The starting design was an 89-residue minibinder that laid its first and third helices across a largely helical patch of its target, a pentapeptide repeat-containing protein from Aerosakkonema funiforme. Every structure and binding effect described here is a computed prediction, however plausible, and none was measured.

The target's sequence: MEALSYGEAGFDVLIRALDDPVPQVRDTACLLLQSRIAKITVLKKGVGIWNKWRASTIRLEGINVDLSSVNLSEFDLSGFNLSNANLIGANLSGANLSGANLSGANLSEANLTDADLTNANLTAACLWKAELYGAKLRQGTVLQQTTMPDGKVI

The starting binder's sequence: MEENKEKISKKEFEEEMKLIGSLLRRLFGDDEDDEEKKEFFFEALKEMAEEIANFFRKNSRDGEADEDEVGEFIMEALGDFVRKLRERQ

In silico complex, binder last:
Amino acid sequence: MEALSYGEAGFDVLIRALDDPVPQVRDTACLLLQSRIAKITVLKKGVGIWNKWRASTIRLEGINVDLSSVNLSEFDLSGFNLSNANLIGANLSGANLSGANLSGANLSEANLTDADLTNANLTAACLWKAELYGAKLRQGTVLQQTTMPDGKVI
Amino acid sequence: MEENKEKISKKEFEEEMKLIGSLLRRLFGDDEDDEEKKEFFFEALKEMAEEIANFFRKNSRDGEADEDEVGEFIMEALGDFVRKLRERQ
């Protein structure tokens, strides 16, 4: 058996299981992708797979999207559902977050230097002490109930 | 696009394994009435955990391992577990 040569196959099994007709299989796959290492792997596969996992999480309690201190500089995160994610101290410098859903996300102390937040949803997000130099925050960006870097809530 | 080249320490790895174990206990510990099925999945979980732990030990240096390599192995092991779960259905 050449199972180790199928590392991508294991990932494919988990992603397909998110749509399995058997609820136990679906819930198992959804919960197992919550592990920190699995989340990073899913994120690197792109918006489609990430958002598929996020959609599957609505059926489960206790899902934790912890991306604190992760280096995501210059990543293409356009359209990602990052709602309620823990992004404390994450490096998002130069990242493309256009159209991303960051509602309720904790971006305290995150580096958003030169990030593209055009059309991003930052409703109820926390940017306390985040670095925003050069970030695009104007076109279509939703800033409602958002904690700004100086602590002021808009 | 640059990949994340983070390392994972032995302590972080152990916390990850505890998280995986706790998630699986939630799925099989409280609501499963079929004792034979429960035993099957707990034995499969133990085997998976041993395989992942052995991989980490063999591939760590100074108590740290490459996060991408450990992640790839964990994803394969989790996939095998889900395959066993699917076959049992």
């Amino acid at each position: 058996m050449e199972a180790l040569s199928y590392g991508e196959a294991g990932f494919d099994v988990l992603i397909r299981a998110l749509d399995d007709p058997v609820p136990q299989v679906r819930d198992t796959a959804c919960l197992l992708l919550q592990s920190r290492i699995a989340k990073i792997t899913v994120l690197k596969k792109g918006v489609g797979i990430w958002n598929k996992w996020r959609a599957s999480t609505i059926r489960l309690e206790g899902i934790n999207v912890d991306l604190s201190s992760v280096n995501l500089s210059e990543f293409d995160l356009s359209g990602f559902n990052l709602s309620n994610a823990n992004l404390i101290g994450a490096n998002l410098s130069g990242a493309n977050l256009s159209g991303a859903n960051l509602s309720g996300a904790n971006l305290s102390e995150a580096n958003l230097t030169d990030a593209d937040l055009t059309n991003a949803n930052l409703t109820a997000a926390c940017l306390w002490k985040a670095e925003l130099y050069g970030a695009k925050l104007r076109q279509g960006t939703v800033l409602q109930q958002t904690t700004m870097p100086d602590g002021k809530v808009i | 696009m640059e990949e994340n080249k983070e390392k994972i320490s032995k302590k972080e790895f152990e916390e990850e394994m505890k998280l995986i174990g706790s998630l699986l206990r939630r799925l099989f510990g409280d609501d499963e009435d079929d004792e034979e099925k429960k035993e099957f999945f707990f034995e499969a979980l133990k085997e998976m955990a041993e395989e992942i732990a052995n991989f980490f030990r063999k591939n760590s240096r100074d108590g740290e391992a490459d996060e991408d390599e450990v992640g790839e192995f964990i994803m394969e092991a989790l996939g095998d577990f889900v395959r066993k779960l699917r076959e049992r259905q």

From the binder's third helix, Met75, Leu78, Val82 and Leu85 covered a mostly nonpolar stretch including the target's Phe11, Leu14, Val25 and Thr28. The first helix put leucines against the target's Thr28, Leu31 and Leu32, while its Glu16 hydrogen-bonded to the target's Ser35 and the backbone just beyond. Salt bridges joined binder Asp68 to target Lys44 and binder Arg86 to target Asp20.

The first variant carried three binder mutations, Leu19→Glu, Glu76→Asp and Leu78→Met. Leu19 had rested on the target's Ser35, Glu76 on its Leu4, and Leu78 on its Leu14 and Leu32. The variant scored below the starting design. It had no reliable placement on the target, so no new contacts could be read and no single mutation blamed.

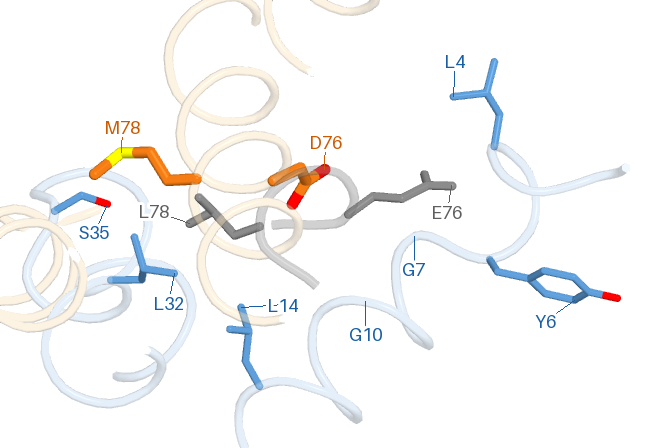
Glu76→Asp and Leu78→Met overlaid on the earlier pose near target Leu4, Leu14 and Leu32, with old side chains gray, new ones orange and target residues blue. These views use one predicted model apiece and draw its polar contacts as dashes; the text goes by what most predictions agree on, which may be fewer bonds.

Next came Met1→Phe, Leu24→Phe and Asp68→Ser. Met1 had no lasting contact, Leu24 touched the target's Leu32, and Asp68 paired with its Lys44. This too scored below the start, and its position was uncertain. Losing the charge pair or crowding Leu32 with a ring could each have contributed.

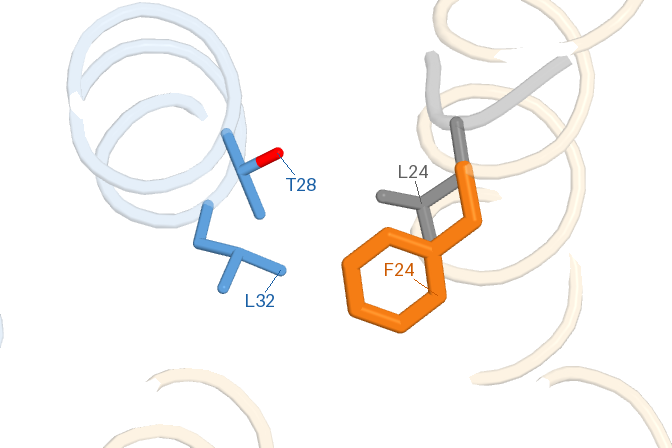
Leu24→Phe beside the target's Thr28 and Leu32.

Leu19→Glu and Glu76→Asp were then tried as a pair, again changing the residues against the target's Ser35 and Leu4. The result fell below the starting design, with no dependable pose. The methionine at binder position 78 was therefore not needed for a setback, though the remaining two mutations could not be judged separately.

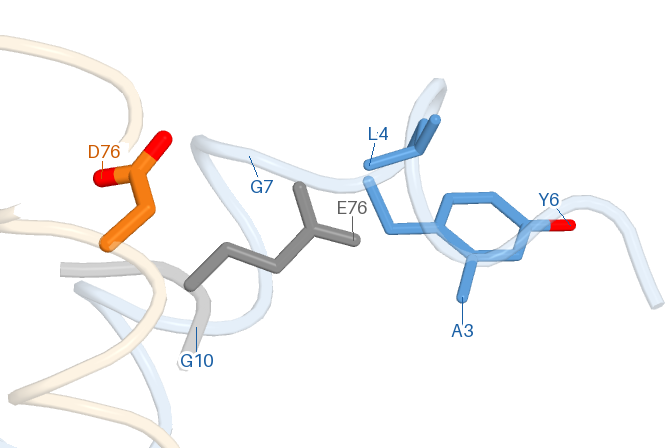
Glu76→Asp overlaid on the earlier pose near the target's Leu4, Tyr6, Gly7 and Gly10.

Another variant combined Met1→Ser, Lys37→Gln and Val82→Leu. Met1 was free of the target, Lys37 hydrogen-bonded to the target's Gln24, and Val82 lay on its Val13 and Leu14. It scored above the start and became the running best. Ser1 stayed uninvolved, Gln37 only grazed Gln24, and binder Glu16 stopped packing on target Arg36. Leu82, however, reached the target's Thr28 and Ala29 while keeping Leu14. The longer side chain plausibly filled the space between two target helices better, though it was not tested alone.

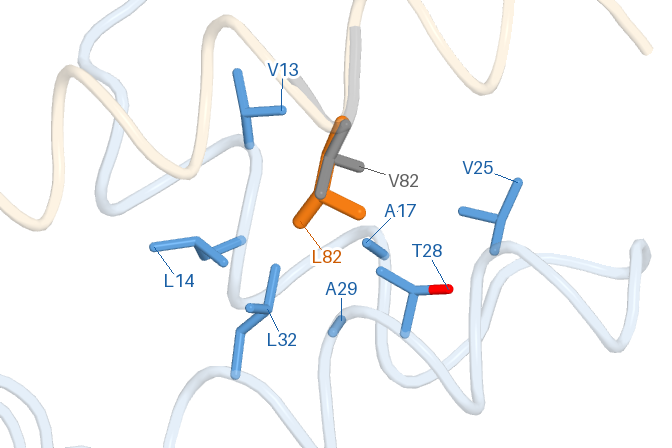
Val82→Leu among the target's Val13, Leu14, Thr28 and Ala29.

Onto that design went Glu76→Met and Arg83→Lys. Here Glu76 hydrogen-bonded to the backbone of the target's Gly10, and Arg83 just brushed its Val13. The pair scored far below the running best. No trustworthy pose emerged; methionine could not have kept that hydrogen bond, but the lysine may also have mattered.

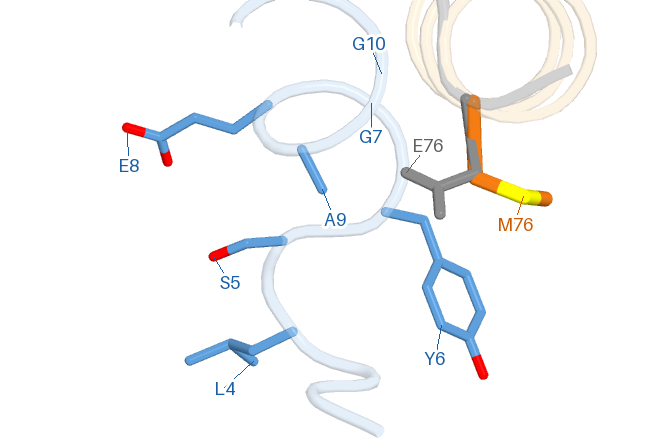
Glu76→Met near the target's residues from Leu4 to Gly10.

Arg83→Phe, made alone, replaced the same light touch on the target's Val13. It landed far below the running best, without a settled position on the target. So faint a contact does not explain so large a drop.

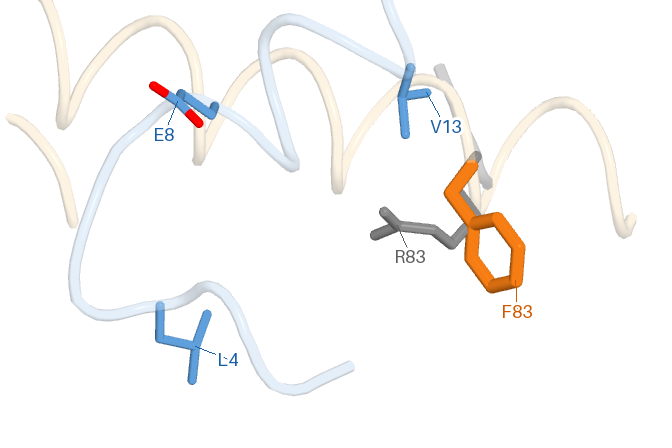
Arg83→Phe near the target's Leu4, Glu8 and Val13.

Leu85→Ile changed a residue nestled against the target's Gln24, Val25 and Thr28. This variant scored far below the running best and could not be placed reliably. Isoleucine has the same atoms as leucine but branches closer to the backbone, so shape, or leucine's greater comfort in a helix, probably mattered.

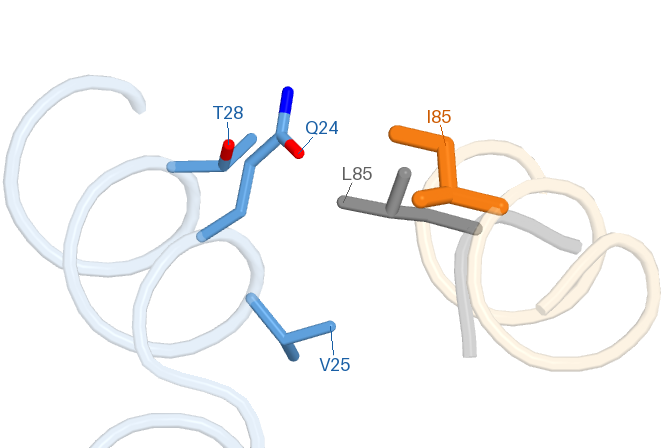
Leu85→Ile beside the target's Gln24, Val25 and Thr28.

On the first helix, Leu23→Asn altered a side chain that now leaned on the target's Leu32. Its score was below that of the running best. The pose was uncertain, but a short polar amide would be a poor partner for leucine, and asparagine also tends to weaken helices.

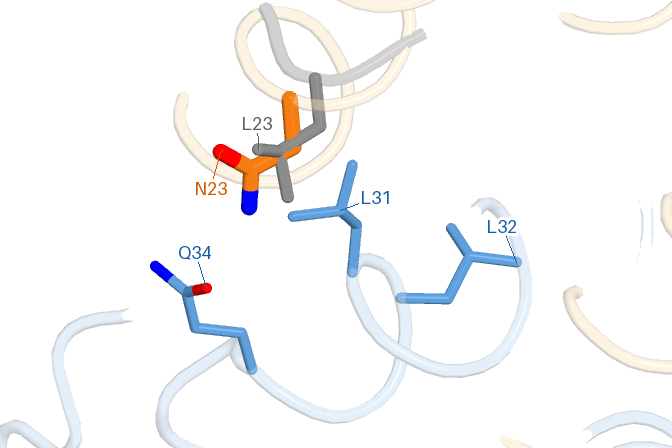
Leu23→Asn near the target's Leu31, Leu32 and Gln34.

Leu19→Lys, Met75→Glu and Leu78→Ile followed together. Leu19 met the target's Ser35 and Leu78 its Leu14 and Leu32, while Met75 sat among its Phe11, Leu14, Leu33, Ala38 and Thr41. The trio scored far below the running best, and no clear pose resulted. Burying a charge in Met75's greasy pocket is the likeliest cause, although the other mutations remain suspects.

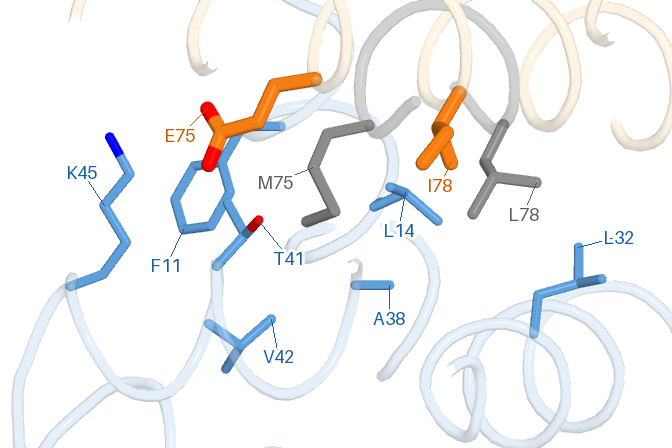
Met75→Glu and Leu78→Ile overlaid on the earlier pose near the target's Phe11, Leu14, Leu32 and Thr41.

The next pair was Leu27→Met and Leu82→Phe. Leu27 covered the target's Thr28 and Leu31, and Leu82 its Leu14, Thr28 and Ala29. The outcome was far below the running best, with the binder's placement unresolved. A ring may overfill the space that leucine occupied at position 82, but the methionine's share is unknown.

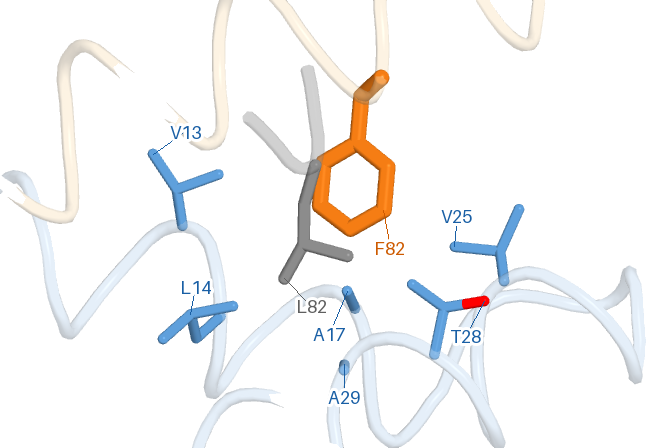
Leu82→Phe among the target's Leu14, Ala17, Val25, Thr28 and Ala29.

Met75→Ile, Leu82→Ser and Arg86→Trp then changed three points along the third helix. Met75 held the pocket by the target's Phe11, Leu82 spanned its Leu14 and Thr28, and Arg86 paired with its Asp20 while lying near the like charge of its Arg16. This variant scored far below the running best and lacked a credible pose. It reshaped one nonpolar contact, shrank another and removed a salt bridge, any of which could have been costly.

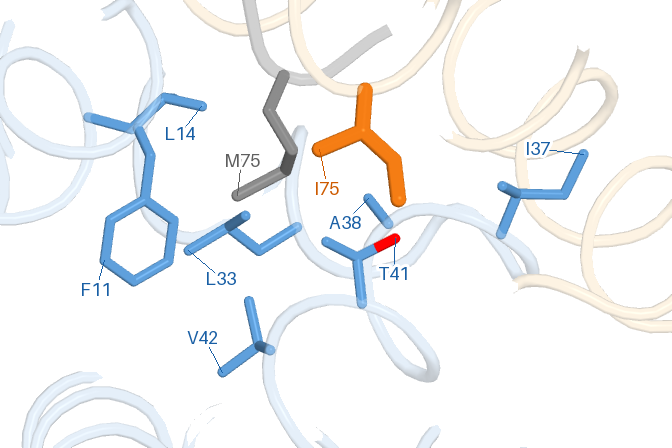
Met75→Ile overlaid on the earlier pose near the target's Phe11, Leu14, Ala38 and Thr41.

Leu19→Glu was then made by itself, at the residue resting on the target's Ser35. It scored above the running best and took its place. Glu19 kept the Ser35 contact and added a hydrogen bond to the backbone of target Arg36, while binder Glu16 gained one to the backbone of target Ala38. Exposed backbone amides at the start of a helix welcome carboxylates, which probably explains the gain. The earlier variants containing Glu19 had a different background and also carried Asp76, so its benefit seems to depend on context.

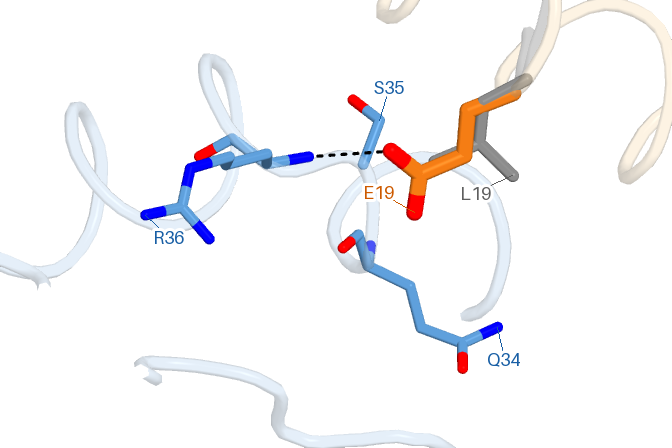
Leu19→Glu beside the target's Gln34, Ser35 and Arg36.

With Glu19 in place came Glu2→Asn and Glu72→Met. Glu2 had no consistent partner, and Glu72 formed a salt bridge with the target's Lys45. The pair scored above the running best and was kept. Met72 lay along the target's Gly7, Glu8 and Lys45. Asn2 settled against the target's Lys44, Phe75 and Asp76, hydrogen-bonding to the backbone of the last. Binder Asn4 also gained hydrogen bonds to target Lys44 and the backbone of target Asn71, and binder Phe73 met target Tyr6. The wider interface apparently outweighed the lost salt bridge, though neither mutation can take sole credit.

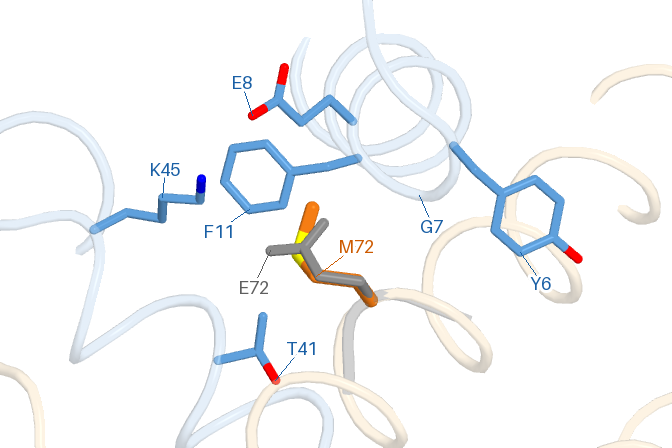
Glu72→Met near the target's Gly7, Glu8, Phe11 and Lys45.

Leu27→Gly removed the side chain covering the target's Thr28 and Leu31. The variant came in far below the running best. Gly27 scarcely reached the target's Gln24, Thr28 and Leu31, and binder Asn2 and Asn4 lost their hold on target Lys44. Gains elsewhere, such as binder Met72 meeting target Phe11, did not compensate. Glycine probably both left a gap and loosened the helix.

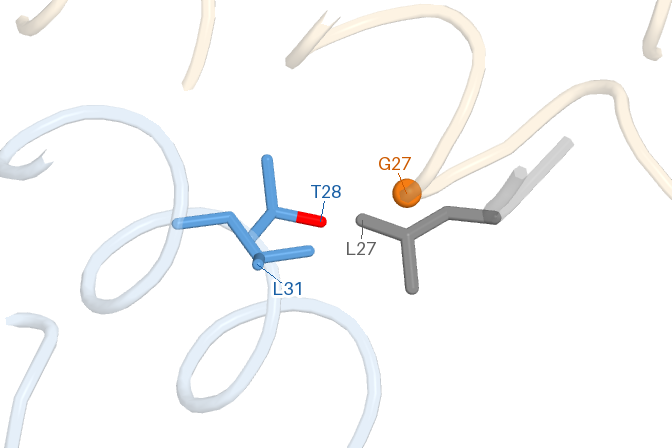
Leu27→Gly beside the target's Thr28 and Leu31.

Glu3→Lys, Met75→Leu and Glu76→Asp were made together. Glu3 skimmed the target's Phe75, Met75 filled the pocket by its Phe11, and Glu76 lay on its Tyr6 and Gly7, hydrogen-bonding to the backbone of Gly7 and Gly10. This variant scored above the running best and replaced it. Lys3 remained marginal, Leu75 traded the target's Leu33 for Val42 while keeping the other pocket contacts, and Asp76 hydrogen-bonded to the backbone of target Phe11. Binder Met72 shifted from the target's Gly7 and Glu8 onto its Phe11 and Thr41. A snugger fit around Phe11 may be the reason, but no mutation was isolated. Notably, Glu19 and Asp76, which had fared poorly together in the starting design, now coexisted.

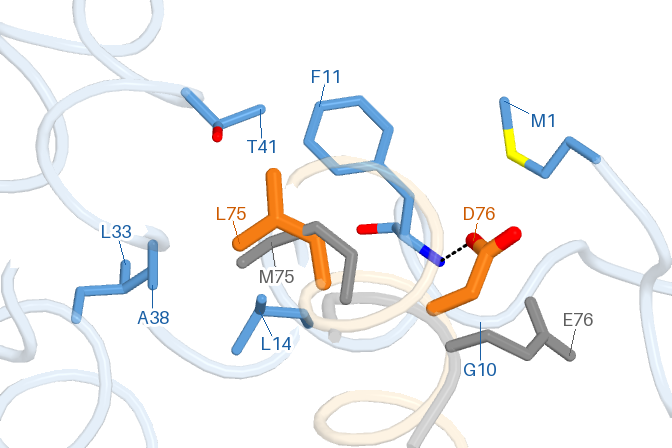
Met75→Leu and Glu76→Asp near the target's Gly10, Phe11, Leu14 and Thr41.

That design was the best overall, scoring far above the start with a confidently predicted interface. It carried Met1→Ser, Glu2→Asn, Glu3→Lys, Leu19→Glu, Lys37→Gln, Glu72→Met, Met75→Leu, Glu76→Asp and Val82→Leu.

Its sequence: SNKNKEKISKKEFEEEMKEIGSLLRRLFGDDEDDEEQKEFFFEALKEMAEEIANFFRKNSRDGEADEDEVGMFILDALGDFLRKLRERQ

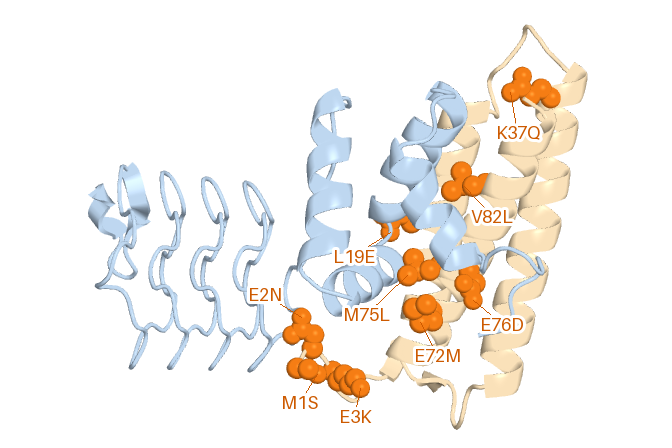
The final complex, with the target pale blue, the binder pale orange and the side chains that differ from the start as orange spheres.

For this target, the predictions favored a nonpolar center built largely of leucine. Binder positions 75, 78, 82 and 85 covered the surface from the target's Phe11 and Leu14 to its Val25 and Thr28, with Met72 extending the cover and leucines 23, 24 and 27 meeting its Thr28, Leu31 and Leu32. Around the rim they favored carboxylates at binder positions 16, 19 and 76 facing target backbone, asparagines at 2 and 4 and acids at 67 and 68 near target Lys44, and arginine at 86 opposite target Asp20.

The clearest things to avoid, each tested alone, were glycine at binder position 27, asparagine at 23, isoleucine at 85 and phenylalanine at 83. A charge at 75 and an aromatic or small polar residue at 82 were also disfavored, though only in combination with other mutations. In these predictions, the center needed side chains of the right shape as well as nonpolar character, and the rim needed polar groups suited to the design around them.